# Mutating a minibinder against an HD domain-containing protein

The target is an HD domain-containing protein from Selenomonas.

Target sequence: MIQRIRQFFLAITAHITATDKKWLAENLPPAAQELFYAMHPADQYHALHVARTALELWEKQPAGDKSLLLRSALLHDVGKQQGDMDVFGKVWAVLLKHFLPELAKKLARKGTGYLGHIMYISYNHAQIGADKLKRIGMVQEAEIIRYHHALEQKNEPPELKLLRAADELN

Starting binder sequence: SLQEKLDKQFEEMIDFFKRSSKYVNALGLEDDDDELDDAVEKSLLKHLHPMFKEWLKTLKKLKQ

This is the structural model for those sequences.
Amino acid sequence: MIQRIRQFFLAITAHITATDKKWLAENLPPAAQELFYAMHPADQYHALHVARTALELWEKQPAGDKSLLLRSALLHDVGKQQGDMDVFGKVWAVLLKHFLPELAKKLARKGTGYLGHIMYISYNHAQIGADKLKRIGMVQEAEIIRYHHALEQKNEPPELKLLRAADELN
Amino acid sequence: SLQEKLDKQFEEMIDFFKRSSKYVNALGLEDDDDELDDAVEKSLLKHLHPMFKEWLKTLKKLKQ
């Protein structure tokens, strides 16, 4: 857990490439591209790597719709916009969840102030992102990302299983 | 070096958080004590936020 914080700080200047941007334009409709680029650059980078990992897993054992998986992976963190959680907020979320989990839950429930907002986003970004995708008509992607932090269930979509596995690898 | 400074700053932040968590747990947070919760939040922000700022400043220098 503490090593993840260190790696995050070291990766904070990561940016996607021009080739990555072309790939996004080929695979996401314009409204979804707006949501993608509204994320912090570090989250954009993470989403790209999760999407590539998800496609690698799909290539090894194809299950479900490849395009749906790709779009879901690219968009799975859009519930976190730039400004919702700055670099300090991301560190705060990790530390509070690890060292002070009951306070973290209370702050998230209240949802006000700097830490309250950060913890609200931290616990709820999957649902927030799903709602954003629904509003632009991406209903299938929305239902996949809504549960990507939930416990695995029997008979869930194969795209969700692959997304969860890819996210855990990144 | 900048890398050594970065590592020390990070360890100070983690150590402060570890000590703070022990203190907060010993206080025993009640569900209805919003004033204590607010005081803990303000104390954490007051002490940790400047450390985070200094850490980020060092990181930006290293990345130049």
């Amino acid at each position: 857990m503490i090593q993840r914080i260190r790696q995050f700080f070291l990766a904070i200047t990561a940016h996607i490439t021009a080739t990555d941007k072309k790939w996004l334009a080929e695979n996401l409709p314009p409204a979804a591209q707006e949501l993608f680029y509204a994320m912090h650059p570090a989250d954009q980078y993470h989403a790209l790597h999760v999407a590539r990992t998800a496609l690698e897993l799909w290539e090894k054992q194809p299950a479900g719709d490849k395009s749906l998986l790709l779009r879901s992976a690219l968009l799975h963190d859009v519930g976190k916009q730039q400004g919702d959680m700055d670099v300090f907020g991301k560190v705060w979320a990790v530390l509070l969840k690890h060292f002070l989990p009951e306070l973290a839950k209370k702050l998230a429930r209240k949802g006000t102030g700097y830490l309250g907002h950060i913890m609200y986003i931290s616990y709820n970004h999957a649902q927030i992102g799903a709602d954003k995708l629904k509003r632009i008509g991406m209903v299938q992607e929305a239902e996949i990302i809504r549960y990507h932090h939930a416990l695995e269930q029997k008979n869930e979509p194969p795209e969700l299983k692959l997304l969860r596995a890819a996210d855990e690898l990144n | 070096s900048l890398q050594e400074k970065l590592d020390k700053q990070f360890e100070e932040m983690i150590d402060f958080f570890k000590r703070s968590s022990k203190y907060v747990n010993a206080l025993g947070l009640e569900d209805d004590d919003d004033e204590l919760d607010d005081a803990v939040e303000k104390s954490l922000l007051k002490h940790l936020h400047p450390m985070f700022k200094e850490w980020l400043k060092t990181l930006k220098k290293l990345k130049q």

Every structure and binding outcome here comes from computation, not experiment.

1. Could F17H with D38T give the binder a tighter hold on the target? No, the predicted hold is looser, and the starting sequence remains the working design. In the binder's first helix, F17 rests against the target's W92, L95, L96, F99 and L100, while D38 in the second helix forms a salt bridge with target K110. The candidate cannot be placed reliably. Polar histidine may suit that oily patch poorly, but threonine also removes a charge, so neither mutation can be blamed alone.

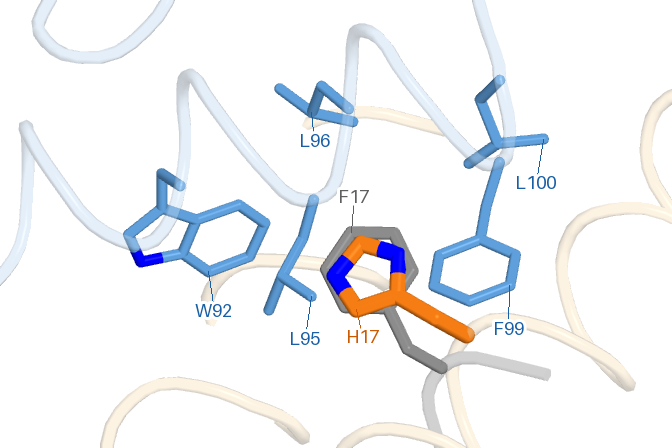
Binder mutation F17H beside target W92, L95, L96, F99 and L100, with the old side chain gray, the new one orange and target residues blue. Each close-up shows one of several predicted models, with close polar atoms joined by dashes; the text follows the consensus of the predictions, so the two can differ.

2. Would the E41M candidate bind the target less well than the working design? No, it is predicted to bind about as well, and it is not kept. In the second helix, E41 touches target L115, whereas flexible, nonpolar methionine also reaches W92, L96, L103 and L107. Losses elsewhere may offset this, as binder L45 and H49 both leave target Y114. Target K110 also changes its salt-bridge partner from binder D38 to D34.

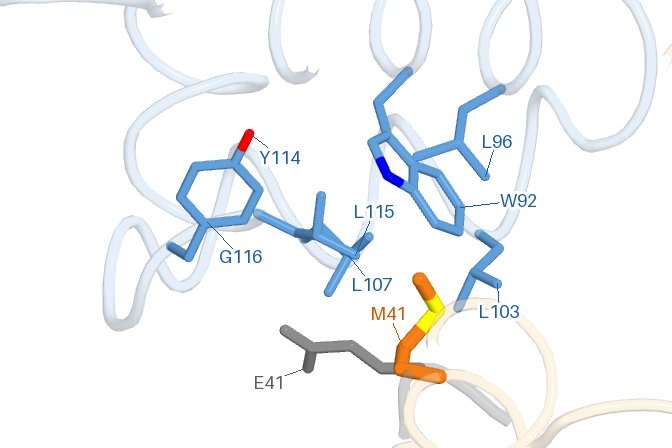
Binder mutation E41M with target W92, L96, L103, L107 and L115.

3. Tighter or looser binding after F17Y? Looser, by prediction, so F17 stays. Tyrosine adds a hydroxyl to the first-helix ring that lies among target W92, L95, L96, F99 and L100. No dependable pose emerges, but a likely cost is burying a polar group without a good hydrogen-bond partner.

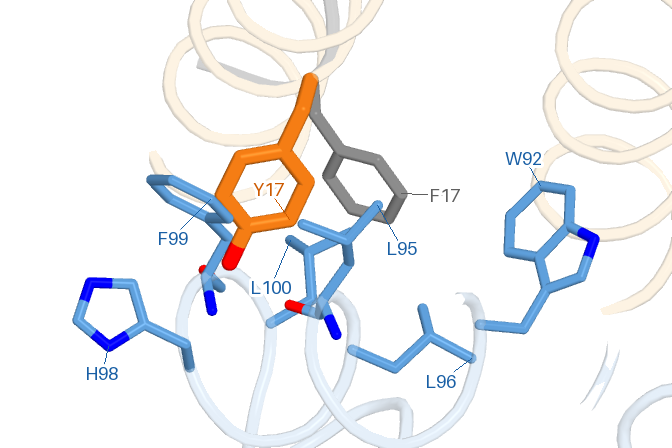
Binder mutation F17Y, laid onto the working design's pose, with target W92, L95, L96, H98, F99 and L100.

4. Is binding preserved, improved, or reduced following V24A and L44S? Reduced, in the model, and both are dropped. V24 in the first helix touches target L100, and L44 in the second touches target W92. The candidate's placement is uncertain. Both replacements are smaller and serine is polar, so the pair probably covers less of the target's hydrophobic surface.

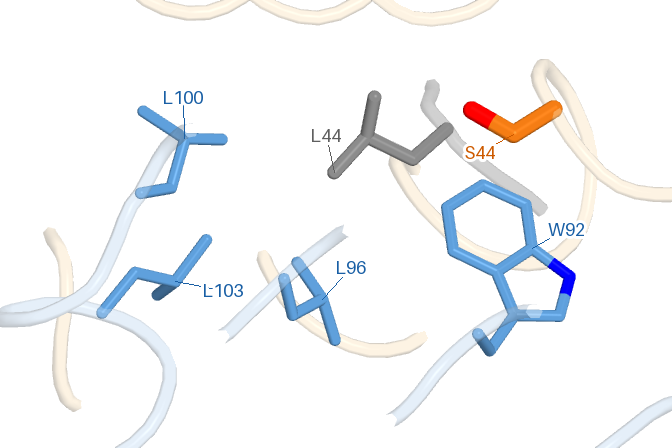
Binder mutation L44S near target W92, L96, L100 and L103.

5. E41Y with H49N: good idea or bad idea for binding? Good idea: predicted affinity rises, and this candidate becomes the working design. Both positions lie in the second helix. Y41 keeps glutamate's contact with target L115. H49 lies against target F88 and Y114, whereas N49 retains F88 and makes a hydrogen bond to target W92. Binder I14 and L48 also pick up target F99 and L95, respectively, though binder F52 loses W92. The new hydrogen bond or a less polar neighbor for L115 could help, but their effects are not separated here.

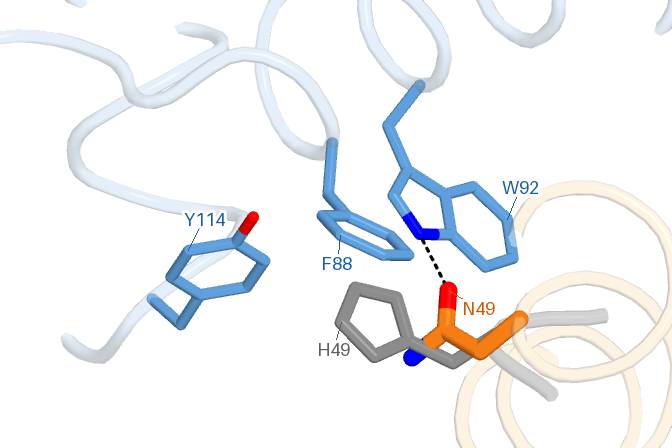
Binder mutation H49N with target F88, W92 and Y114.

6. Is L29Y with N49Y expected to enhance or reduce affinity? It is expected to reduce it sharply, so the working design stands. L29, in the binder's loop, touches target L103 and forms a backbone hydrogen bond to K106, while N49 bonds to target W92. The candidate has no trustworthy pose. Either tyrosine might crowd its site, and the one at 49 also removes the amide that pairs with W92.

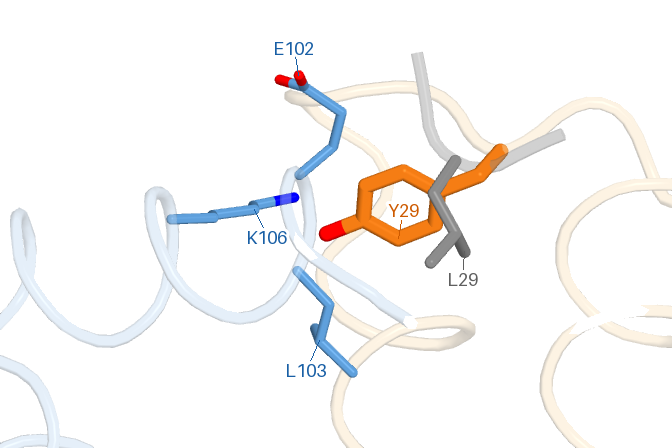
Binder mutation L29Y near target E102, L103 and K106.

7. Could I14K give the binder a tighter hold? No, the modelled hold is much looser, and I14 stays. This first-helix isoleucine sits against target I2 and F99. Where the lysine candidate would lie is unclear, but its charge would presumably be costly between such nonpolar partners.

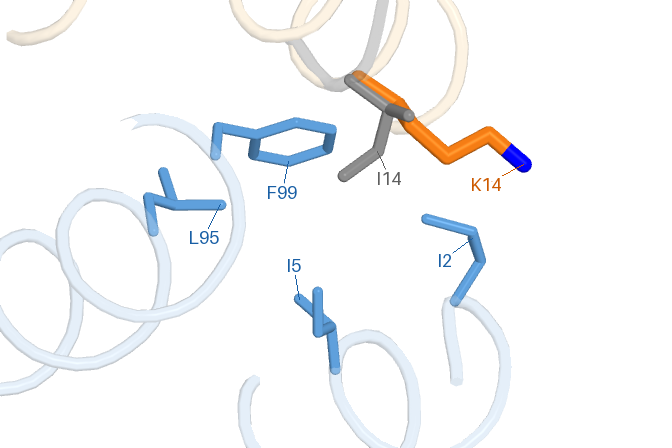
Binder mutation I14K, laid onto the working design's pose, with target I2, I5, L95 and F99.

8. Would the S21I candidate bind less well than the working design? Yes, far less well by prediction, and it is set aside. S21 in the first helix lies against target F99 and L100. These hydrophobic neighbors might seem to invite isoleucine, yet no convincing complex results. The space may simply be too tight for a branched side chain.

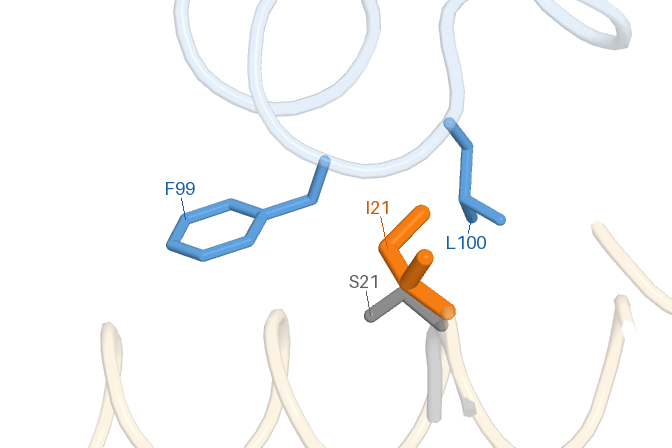
Binder mutation S21I, laid onto the working design's pose, beside target F99 and L100.

9. Tighter or looser binding after L44R and L48Y? Much looser in the prediction, so both leucines stay. From the second helix they press on target W92, with L48 also reaching L95. The model cannot place the candidate with confidence. Bringing a charge and a hydroxyl into this hydrophobic area plausibly hurts, though each mutation's share is unknown.

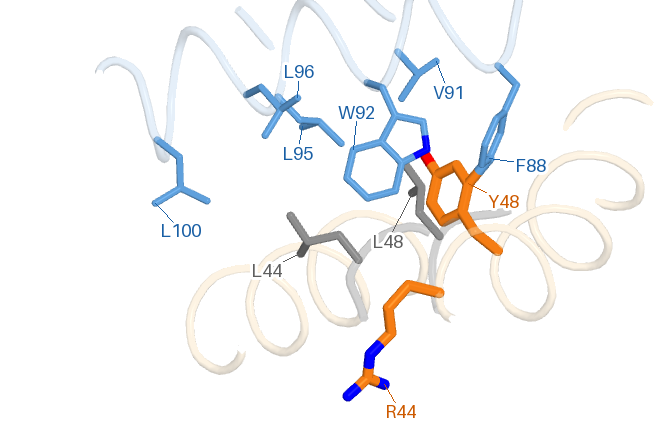
Binder mutations L48Y and L44R with target F88, V91, W92, L95, L96 and L100.

10. Is binding preserved, improved, or reduced following D31L and W55G? Computed binding is reduced, and neither is kept. D31 in the loop has a backbone hydrogen bond to target K106, and W55 in the second helix covers target F9 and L10. The new contacts are uncertain. Glycine removes the whole ring and may loosen the helix, while leucine removes a negative charge near a target lysine; either could matter.

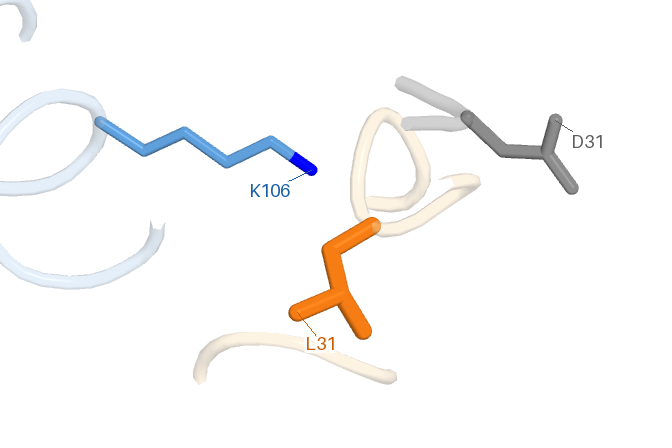
Binder mutation D31L, laid onto the working design's pose, near target K106.

11. Y41W: good idea or bad idea for binding? Bad idea: predicted binding drops steeply, and Y41 stays. The tyrosine meets target L115 from the second helix, while the tryptophan candidate finds no reliable position. Since glutamate, methionine and tyrosine are all accommodated here, the larger, rigid indole may exceed the room available.

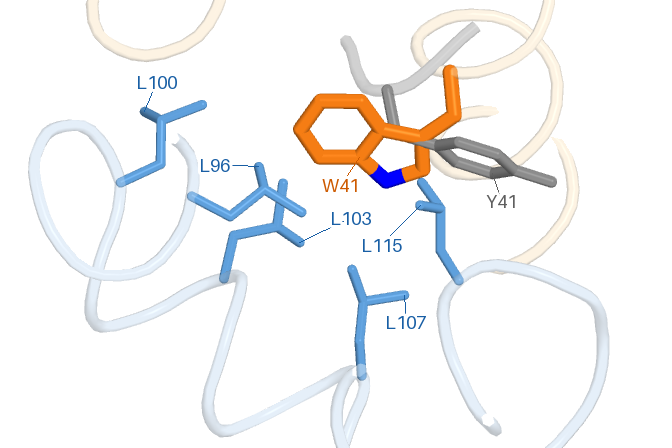
Binder mutation Y41W with target L96, L100, L103, L107 and L115.

12. Is D37Q expected to enhance or reduce affinity? It is expected to reduce it greatly, and it is dropped. D37 in the second helix touches target L103 and forms a salt bridge with K106. Neutral glutamine cannot preserve that charge pairing, which may contribute. With no credible pose to inspect, however, this does not establish that the position needs an acid.

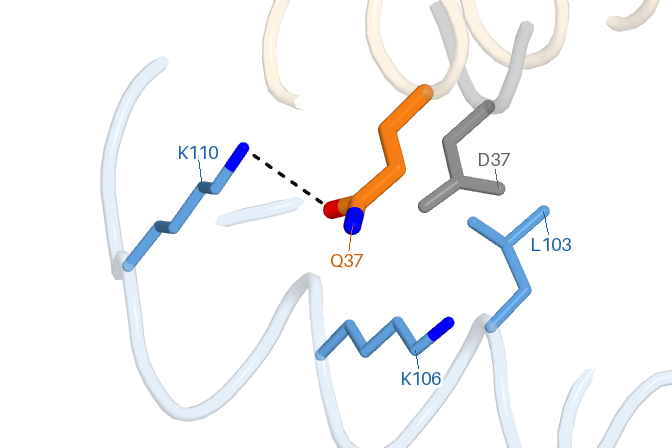
Binder mutation D37Q near target L103, K106 and K110.

13. Could F52R with K63A give the binder a tighter hold? No, the predicted hold stays similar, and the working design is unchanged. In the second helix, F52 nestles among target F9, V87, F88 and V91, and K63 hydrogen-bonds to target T13. In the candidate the binder shifts: R52 forms a salt bridge with target D86 and lies against F88 and W92, while A63 has no lasting contact. The new charge pair may balance the losses, which include binder D7's salt bridge with target R6.

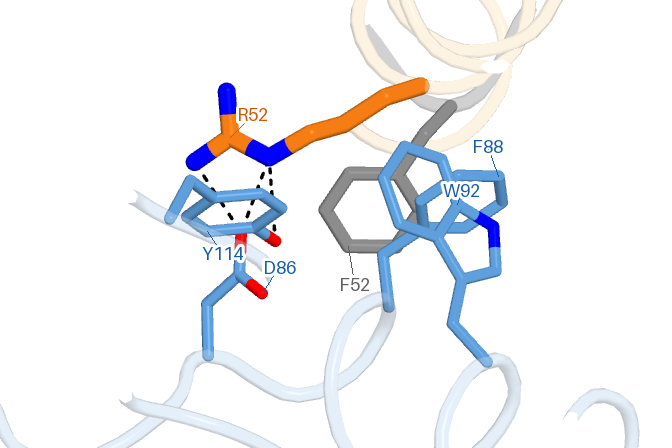
Binder mutation F52R, with the old binder laid onto the new pose, beside target D86, F88, W92 and Y114.

14. Would a candidate with D7W and E11Q bind less well than the working design? Yes, it is predicted to bind much less well, so both acids stay. D7 and E11 in the first helix each form a salt bridge with target R6. The candidate's pose is unresolved. Leaving that arginine without these partners is a plausible cause, though tryptophan's bulk could also interfere.

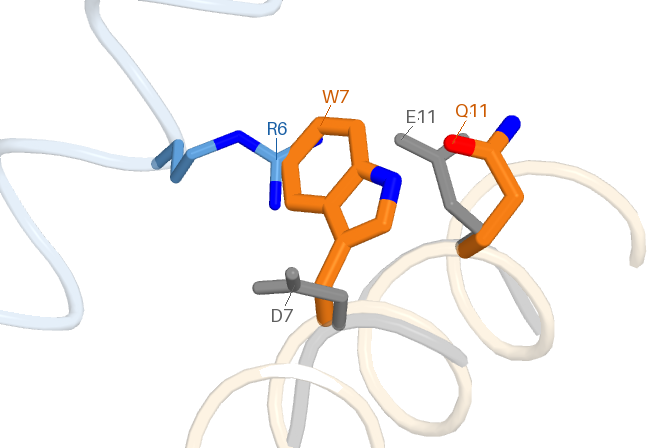
Binder mutations D7W and E11Q, laid onto the working design's pose, with target R6.

15. Tighter or looser binding after N49L? Far looser, as modelled, and N49 stays. This second-helix asparagine touches target F88 and hydrogen-bonds to W92. Leucine is similar in size, but its side chain cannot make that bond. Although no firm pose is available, the result suggests that a well-placed polar group matters even among aromatic neighbors.

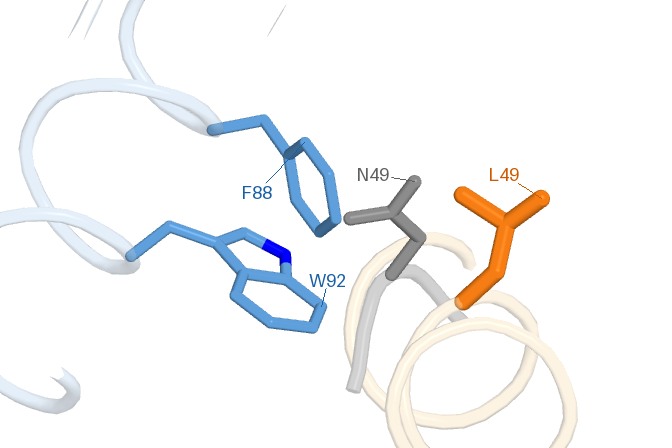
Binder mutation N49L beside target F88 and W92.

16. Is binding preserved, improved, or reduced following F17M? Predicted binding is greatly improved, and M17 joins Y41 and N49 in the working design. From the first helix, F17 contacts target W92, L95, L96 and F99, whereas methionine touches just L95 and F99. Meanwhile, binder S21 gains a hydrogen bond to the backbone of target F99. A flexible side chain that stays nonpolar, unlike histidine or tyrosine, may let the helix settle more comfortably.

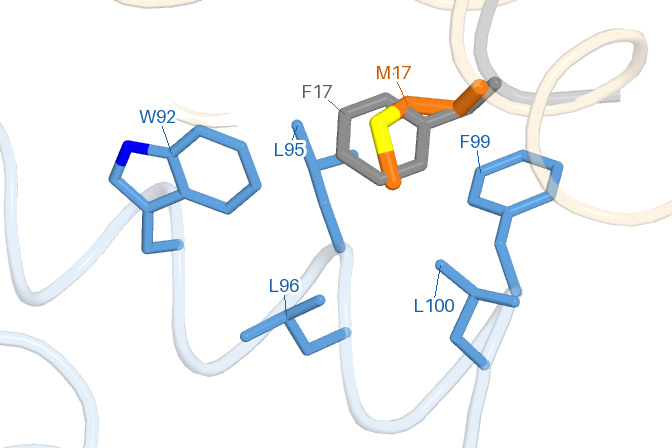
Binder mutation F17M with target W92, L95, L96, F99 and L100.

17. W55L: good idea or bad idea for binding? Bad idea: computed binding falls a long way, so W55 stays. The second-helix tryptophan spans target F9 and L10, but leucine reaches only F9. Binder F10 and M13 also lose target I2 and F9, respectively, and binder S21 loses its hydrogen bond. New contacts from binder F52 and L56 apparently fail to compensate, suggesting that the large ring helps seat both helices.

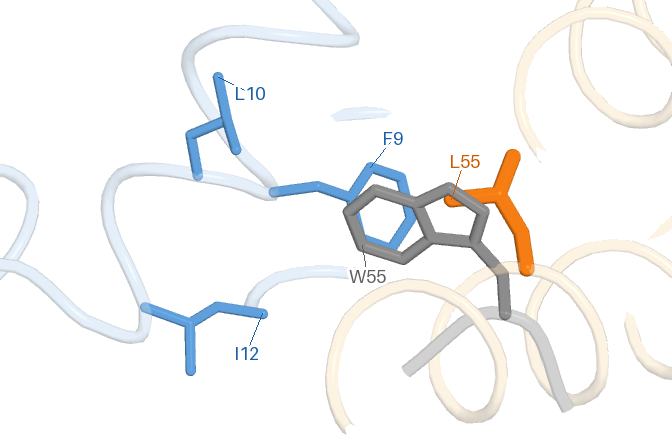
Binder mutation W55L near target F9, L10 and I12.

18. Is D37I with L48F expected to enhance or reduce affinity? It is expected to enhance it, and both second-helix mutations enter the working design. F48 keeps leucine's contacts with target W92 and L95 and adds V91. I37 gives up aspartate's salt bridge with target K106 and only grazes L103, K106 and L107, but binder D31 now pairs with that lysine. Fuller packing and the replacement salt bridge may explain the contrast with D37Q, though neither mutation is tested alone.

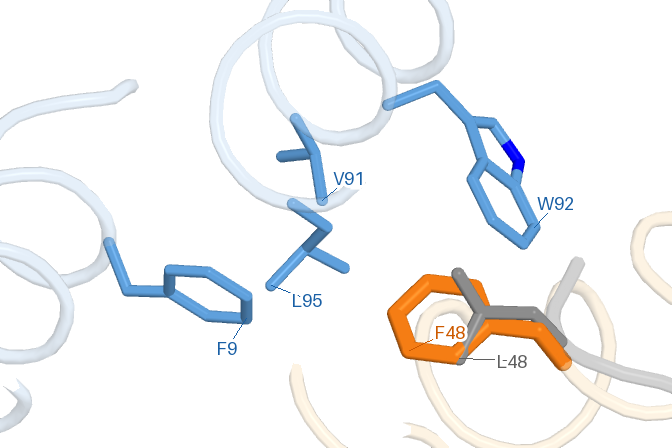
Binder mutation L48F with target F9, V91, W92 and L95.

The best design overall is candidate 18, which carries F17M, D37I, E41Y, L48F and H49N and is predicted to bind far better than the start, with a confidently modelled interface.

Final binder sequence: SLQEKLDKQFEEMIDFMKRSSKYVNALGLEDDDDELIDAVYKSLLKHFNPMFKEWLKTLKKLKQ

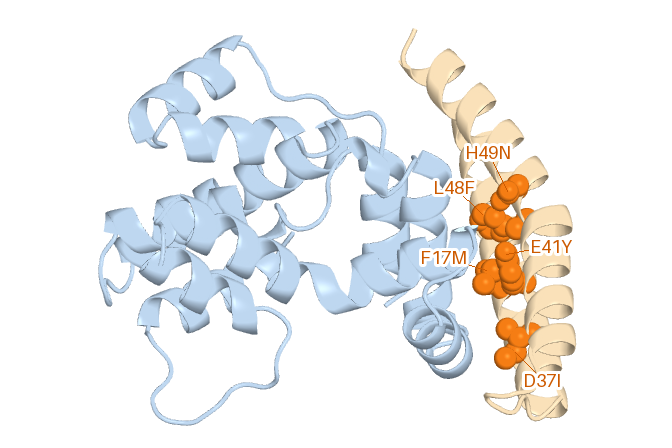
The whole final complex, with the target pale blue, the binder pale orange and side chains that differ from the start as orange spheres.

What does this target want from a binder? The predictions favor well-fitted nonpolar side chains over its hydrophobic helices. Binder I14 and M17 cover target F99, while binder L44, L45 and F48 gather around target W92. Binder F10, F52 and W55 meet target F9, with tryptophan strongly preferred over leucine at 55. Position 52 appears more adaptable, since arginine is tolerated alongside K63A in a shifted pose. Fit seems to count for more than bulk: methionine outranks phenylalanine at 17, and tyrosine outranks tryptophan at 41.

The predictions also favor small polar residues at binder positions 21 and 49, where serine bonds to the target's F99 backbone and asparagine to its W92. Acids complement the target's basic residues, with binder E11 facing R6, D31 facing K106 and R109, and D34 facing K110. The changes to avoid, by these predictions, are adding charges or polar groups at binder positions 14 and 17, and probably 44 and 48, putting bulky or oily groups at 21 and 49, shrinking W55, and leaving target R6 or K106 without an acidic partner.